The target is a TRAM domain-containing protein from the archaeal family Natrialbaceae, and the sequence used here may represent a single domain. The binder is a helical minibinder of 73 residues.

Target sequence: MTELTIPRDAGTEEASALVKEHVAVGDKVEIREADRTGGDDVAMTGEVTGIEPGYLELDGQSPKNGSPRYDEIRTVTRVDAETGGH

Starting binder: SNYSKEEKIVYALGKRLFYEYEEKGLLENPYNVIDAIRETLKKYGFDSEKYDIFMLKVFLKYYELYLRRKAAQ

The site spans strands, loops and a helical segment of the target. It combines acidic residues, including E33, D40, D71 and E72, with the basic R36, K64 and R69 and the nonpolar A34, V42 and P63. The binder faces it with its N-terminal loop and helices 1 and 3.

Each round tests one or more replacements against the reference, the best design so far. All structures and outcomes come from computational prediction, and none is measured in an assay.

## Round 1: K61→I

Following K61→I, the binder is predicted to bind far less tightly. In the reference, K61 on helix 3 forms a salt bridge with target E33, donates a hydrogen bond to the A34 backbone and lies against R36. Isoleucine can supply neither polar interaction, a plausible cause, although the variant cannot be placed reliably on the target. The lysine stays.

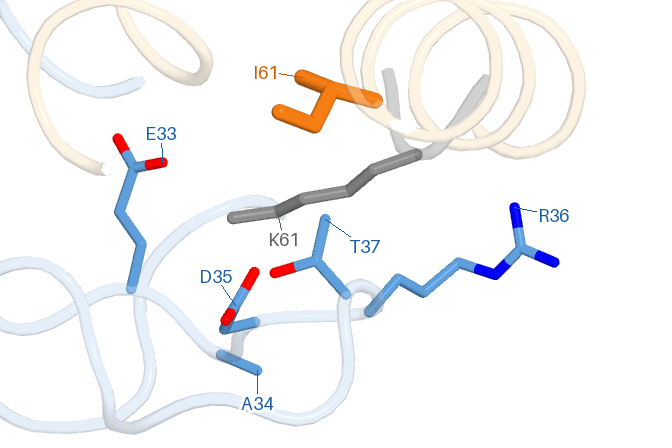
K61→I is laid onto the earlier pose near target E33, A34 and R36, with the old side chain gray, the new one orange and target residues blue. Dashes in these pictures mark polar contacts in a single prediction; the text follows the consensus of the predictions, so the two can differ.

## Round 2: F54→L/E64→S/L65→F

Once F54→L/E64→S/L65→F is introduced, the modelled binder binds much as before. Within helix 3, F65 reaches target A34 as well as E72, but S64 gives up the salt bridge to target R36, and L54 loses a faint contact with T37. Binder Y3 and K61 also lose hydrogen bonds. Gains and losses may cancel, and none of the replacements is kept.

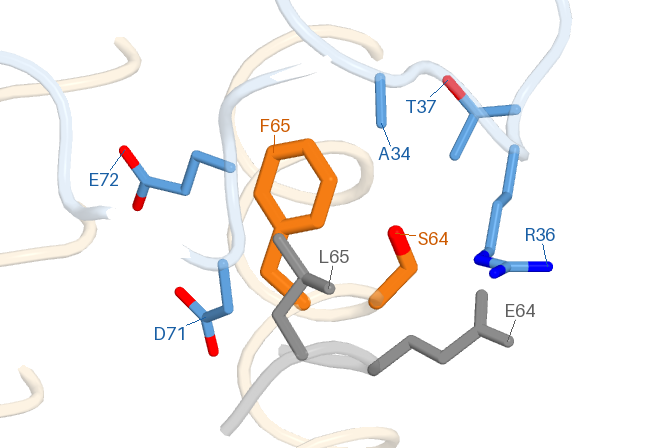
L65→F and E64→S are shown with target A34, R36, T37 and E72.

## Round 3: F18→V

Against the target, the F18→V variant is predicted to perform on par with the reference. F18 on helix 1 only grazes target R69, and valine makes no lasting contact. The ring seems to contribute little, and the reference is unchanged.

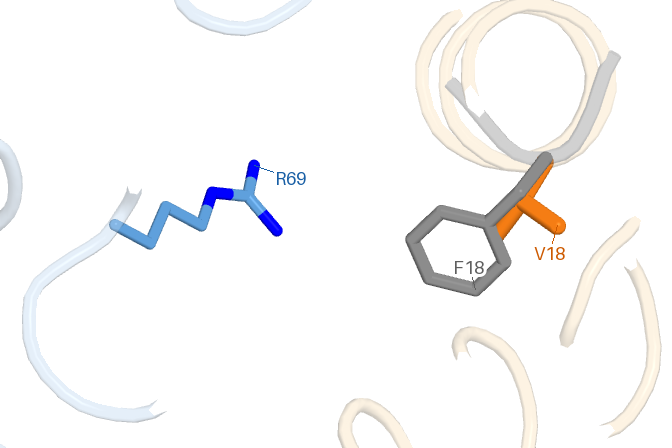
F18→V is shown beside target R69.

## Round 4: Y3→F/Y19→R/D52→Y

There is reason to expect that Y3→F/Y19→R/D52→Y makes binding far weaker. Binder Y19 lies against target P63, K64 and R69 and hydrogen-bonds to E72, so arginine there would bring positive charge close to basic residues. In the binder's loop, F3 lacks the hydroxyl that can bond to target T37, while D52 has no contact to lose. Y19→R is a reasonable suspect, but it is not tested alone and the variant has no dependable pose. The set is discarded.

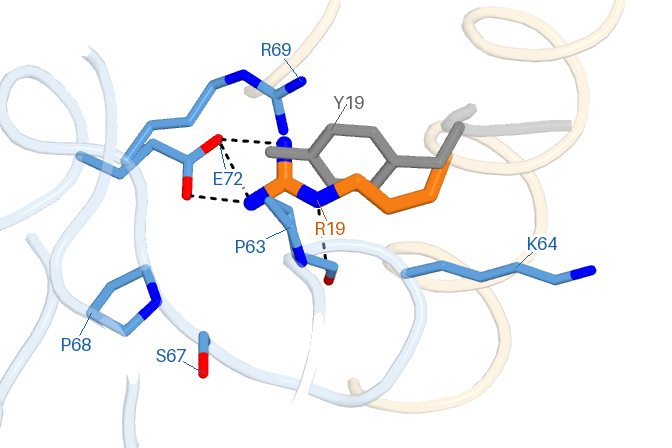
Y19→R is shown among target P63, K64, R69 and E72.

## Round 5: E64→S

After E64→S, the binder is expected to bind as before. The short, neutral serine merely brushes target R36, where glutamate forms a salt bridge. That ion pair appears dispensable, perhaps because water competes well for both charges. With no gain, E64 remains.

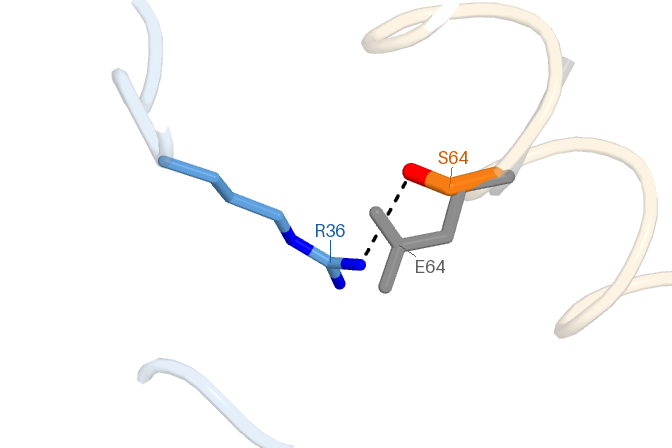
E64→S is shown beside target R36.

## Round 6: R69→N

Following R69→N, the binder is predicted to bind less tightly. Binder R69 on helix 3 rests against target D71 and forms a salt bridge with it, whereas asparagine hardly reaches D71 or T12. The attraction seems to outweigh any repulsion from the target's own R69 nearby, and the arginine is retained.

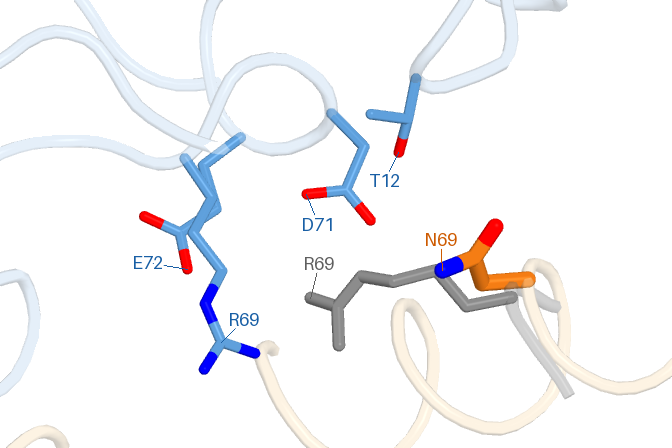
Binder R69→N is shown with target T12, R69, D71 and E72.

## Round 7: F54→L

Once F54→L is made alone, computed binding stays about the same. Only a marginal contact between binder F54 and target T37 disappears, which suggests that this position has little direct role at the interface. The starting design is still the reference.

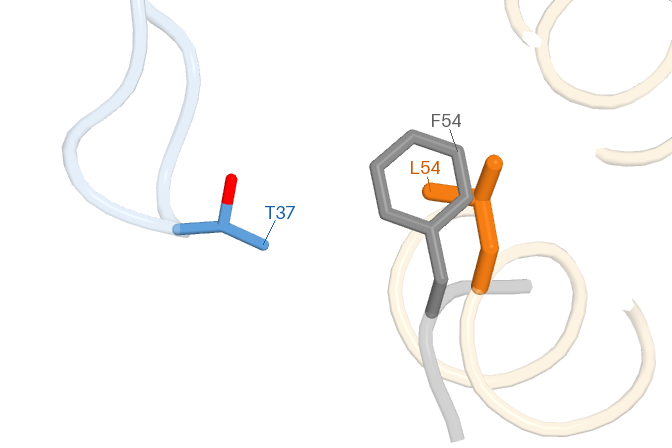
F54→L is shown beside target T37.

## Round 8: F18→M/Y44→K/L65→F

Against the target, the F18→M/Y44→K/L65→F variant is predicted to outperform the reference. Neither M18 nor K44, on helix 2, makes a stable contact. The larger F65 adds target A34 to its contact with E72, and binder R68 and R69 settle against target R36 and R69, respectively. Some polar contacts of binder Y3, K15 and K61 are lost.

Closer packing along helix 3 may explain the gain. F65 cannot take sole credit, however, since it arrives with other replacements and also appears in the neutral round 2. All three replacements pass into the new reference.

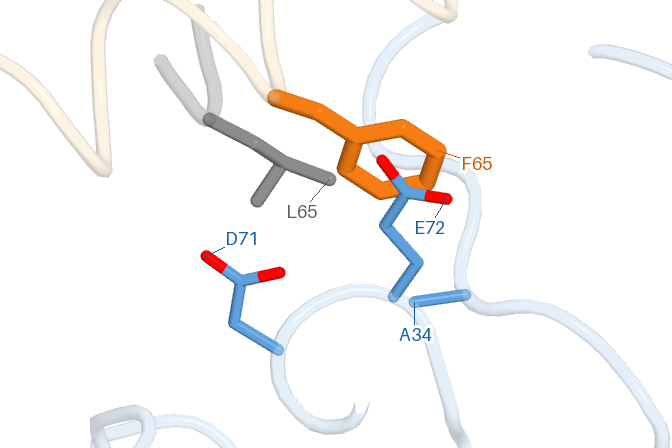
L65→F is shown with target A34, D71 and E72.

## Round 9: D52→K

There is reason to expect that D52→K makes binding neither stronger nor weaker. Neither side chain engages the target from this helix 3 position, which probably explains why reversing the charge is tolerated. Binder K15 regains a salt bridge to target E72 without evident benefit, and D52 stays.

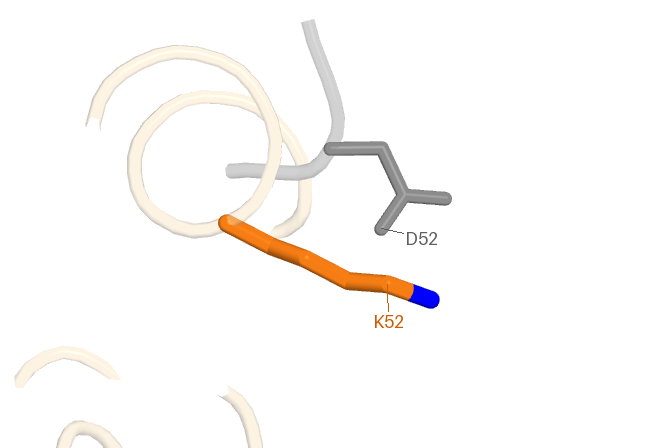
D52→K is shown with no target residue near enough to draw.

## Round 10: E20→P/F65→L/R69→H

After E20→P/F65→L/R69→H, the binder is expected to bind far more loosely. No trustworthy pose emerges, so the causes must be inferred. Proline could distort helix 1 where E20 meets target K64, and leucine removes the ring lying against target A34 and E72. Histidine, shorter and mostly neutral, is unlikely to preserve the salt bridges that binder R69 now makes to target D71 and E72. These effects cannot be separated, and the set is dropped.

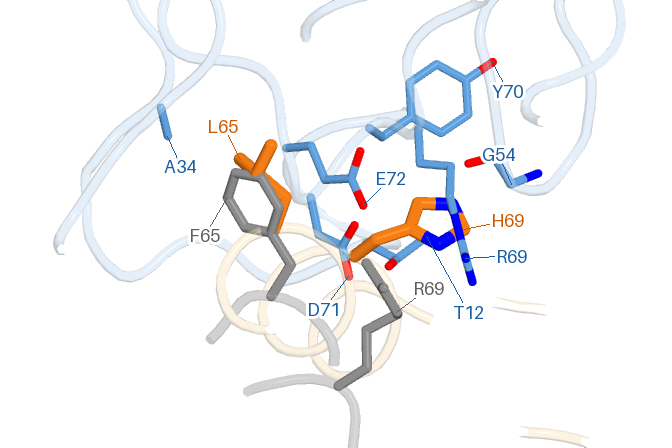
R69→H and F65→L are laid onto the earlier pose near target A34, R69, D71 and E72.

## Round 11: E64→S

Following E64→S, the binder is predicted to bind about as tightly as the reference. Packing against target R36 dwindles to light contact with R36 and T37, while binder R68 gains hydrogen bonds to the backbone of target D9 and A10. Serine is thus tolerated in this background too, but is not adopted.

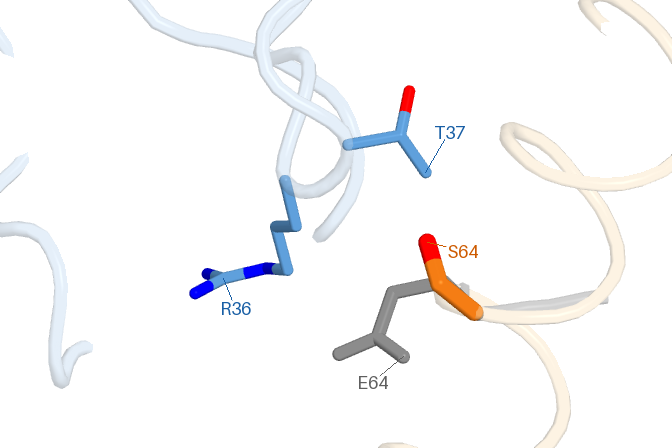
E64→S is shown with target R36 and T37.

## Round 12: F65→R

Once F65→R is introduced, the modelled binder binds much more loosely. Arginine might seem suited to the neighbouring acids, yet the variant finds no reliable placement. The surface formed by target A34 and E72 apparently prefers a nonpolar partner to a flexible, charged one, and F65 is kept.

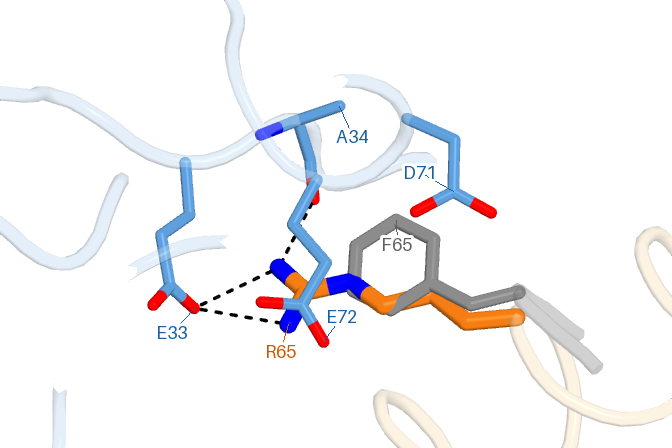
F65→R is shown with target E33, A34, D71 and E72.

## Round 13: R69→L

Against the target, the R69→L variant is predicted to perform far worse than the reference. Leucine loses the salt bridges to target D71 and E72 and only skims T12, R69 and D71. A restored bridge from binder K15 to target E72 does not compensate. As with asparagine, both reach and positive charge seem to be missed, so the arginine stays.

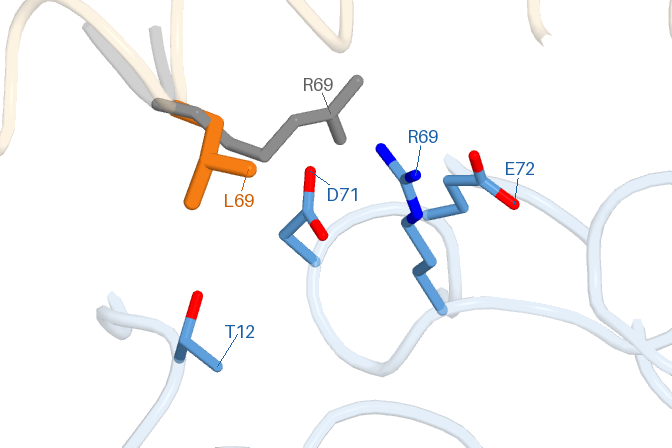
Binder R69→L is shown with target T12, R69, D71 and E72.

## Round 14: I34→F/E64→S/R68→Y

There is reason to expect that I34→F/E64→S/R68→Y leaves binding about the same. Binder position 34 makes no steady contact either way, and S64 again loosens contact with target R36. Tyrosine at binder position 68 keeps the packing against R36 without arginine's like charge, and hydrogen-bonds to the backbone of target D9 instead of R8. The exchanges appear roughly even, and none is carried forward.

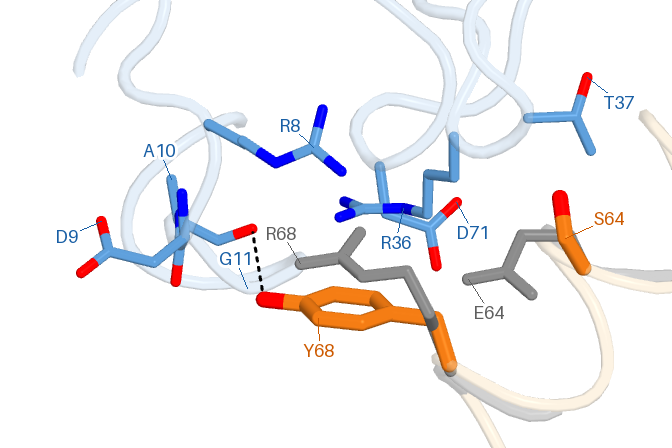
R68→Y and E64→S are shown with target R8, D9, R36 and T37.

## Round 15: E23→F

After E23→F, the binder is expected to bind as before. E23 on helix 1 lies against target K64 and forms a salt bridge with it, while phenylalanine makes no persistent contact. This ion pair also seems to matter little, and the reference stands.

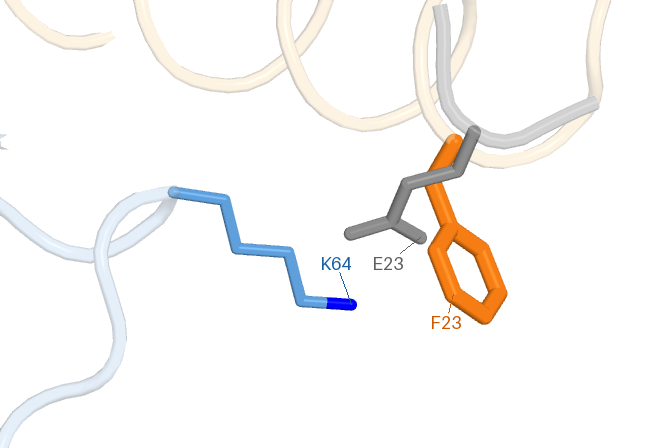
E23→F is shown beside target K64.

## Round 16: F54→L

Following F54→L, the binder is now predicted to bind more tightly. Neither residue holds a contact with the target, but binder Y3 gains a hydrogen bond to target D40, and binder L60 comes to rest on target T37. The effect is probably indirect, perhaps a small shift in how the binder sits. Because the same replacement is neutral in round 7, its benefit appears to depend on the replacements from round 8. This variant becomes the reference.

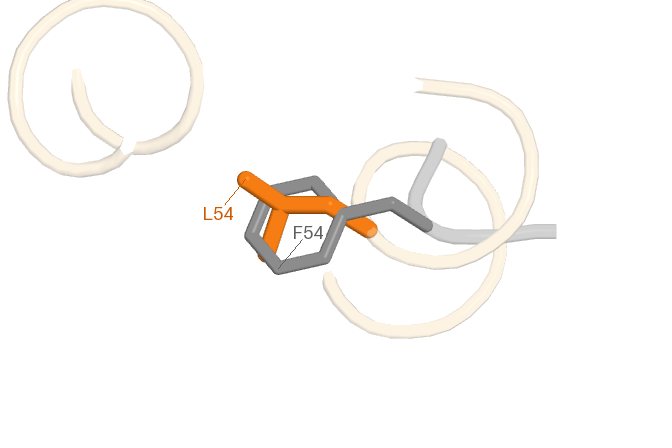
F54→L is shown with no target residue within drawing range.

## Round 17: F65→N

Once F65→N is made, computed binding is far weaker. The small polar side chain loses target A34 and scarcely reaches D71 and E72. Hydrogen bonds from binder Y3 to target D40 and from binder Y19 to target E72 also vanish, and new contacts by binder K15, E20 and K61 do not make up the loss. Together with the arginine result, this suggests a need for nonpolar bulk, and F65 remains.

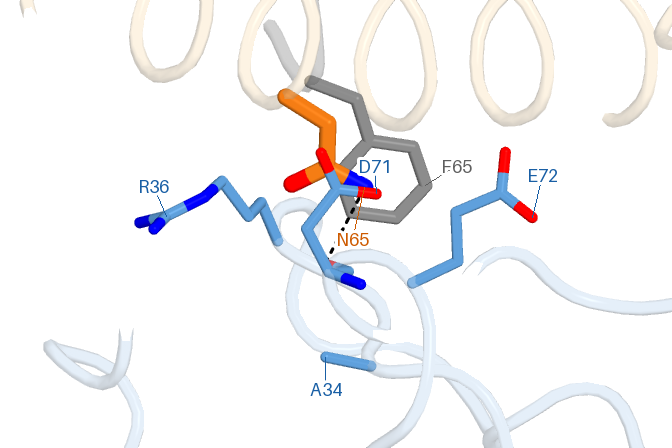
F65→N is shown with target A34, R36, D71 and E72.

## The resulting design and what the target favors

The best design carries F18→M/Y44→K/F54→L/L65→F. It is predicted to bind far better than the starting binder, and its interface is modelled with confidence.

Final binder: SNYSKEEKIVYALGKRLMYEYEEKGLLENPYNVIDAIRETLKKKGFDSEKYDILMLKVFLKYYEFYLRRKAAQ

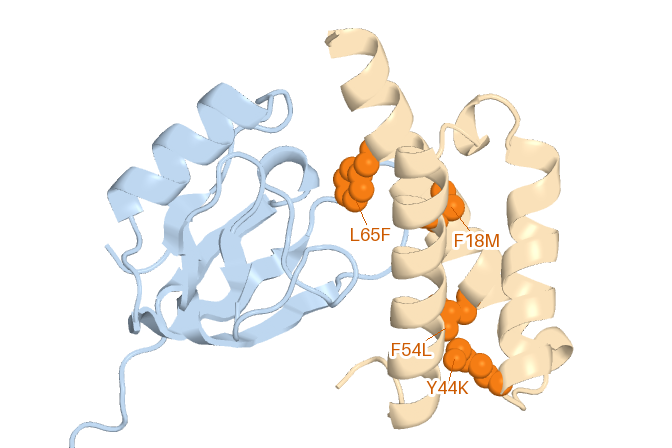
The final complex is shown with the target pale blue, the binder pale orange and side chains that differ from the start as orange spheres.

The predictions favor a helix 3 with a nonpolar residue between two long cations: K61 paired with target E33, F65 against A34 and E72, and R69 paired with D71 and E72. Leucine is workable at binder position 65, though the best design has phenylalanine. Binder Y19, against target P63, K64 and R69, also seems worth preserving, on less direct evidence. Binder Y11, K15 and Y62 converge on target E33, and binder Y3 meets D40 and V42, but their individual importance is untested.

The predictions disfavor uncharged replacements at binder positions 61 and 69 and polar or charged ones at 65, and proline in helix 1 is a plausible hazard. They allow more freedom at 18, 23, 52 and 64, and probably at 34 and 68, so the salt bridges to the target's basic R36 and K64 appear less valuable than those from binder K61 and R69 to its acids. They also favor leucine at binder position 54 once M18, K44 and F65 are present, which makes a neutral replacement worth revisiting after the design has changed.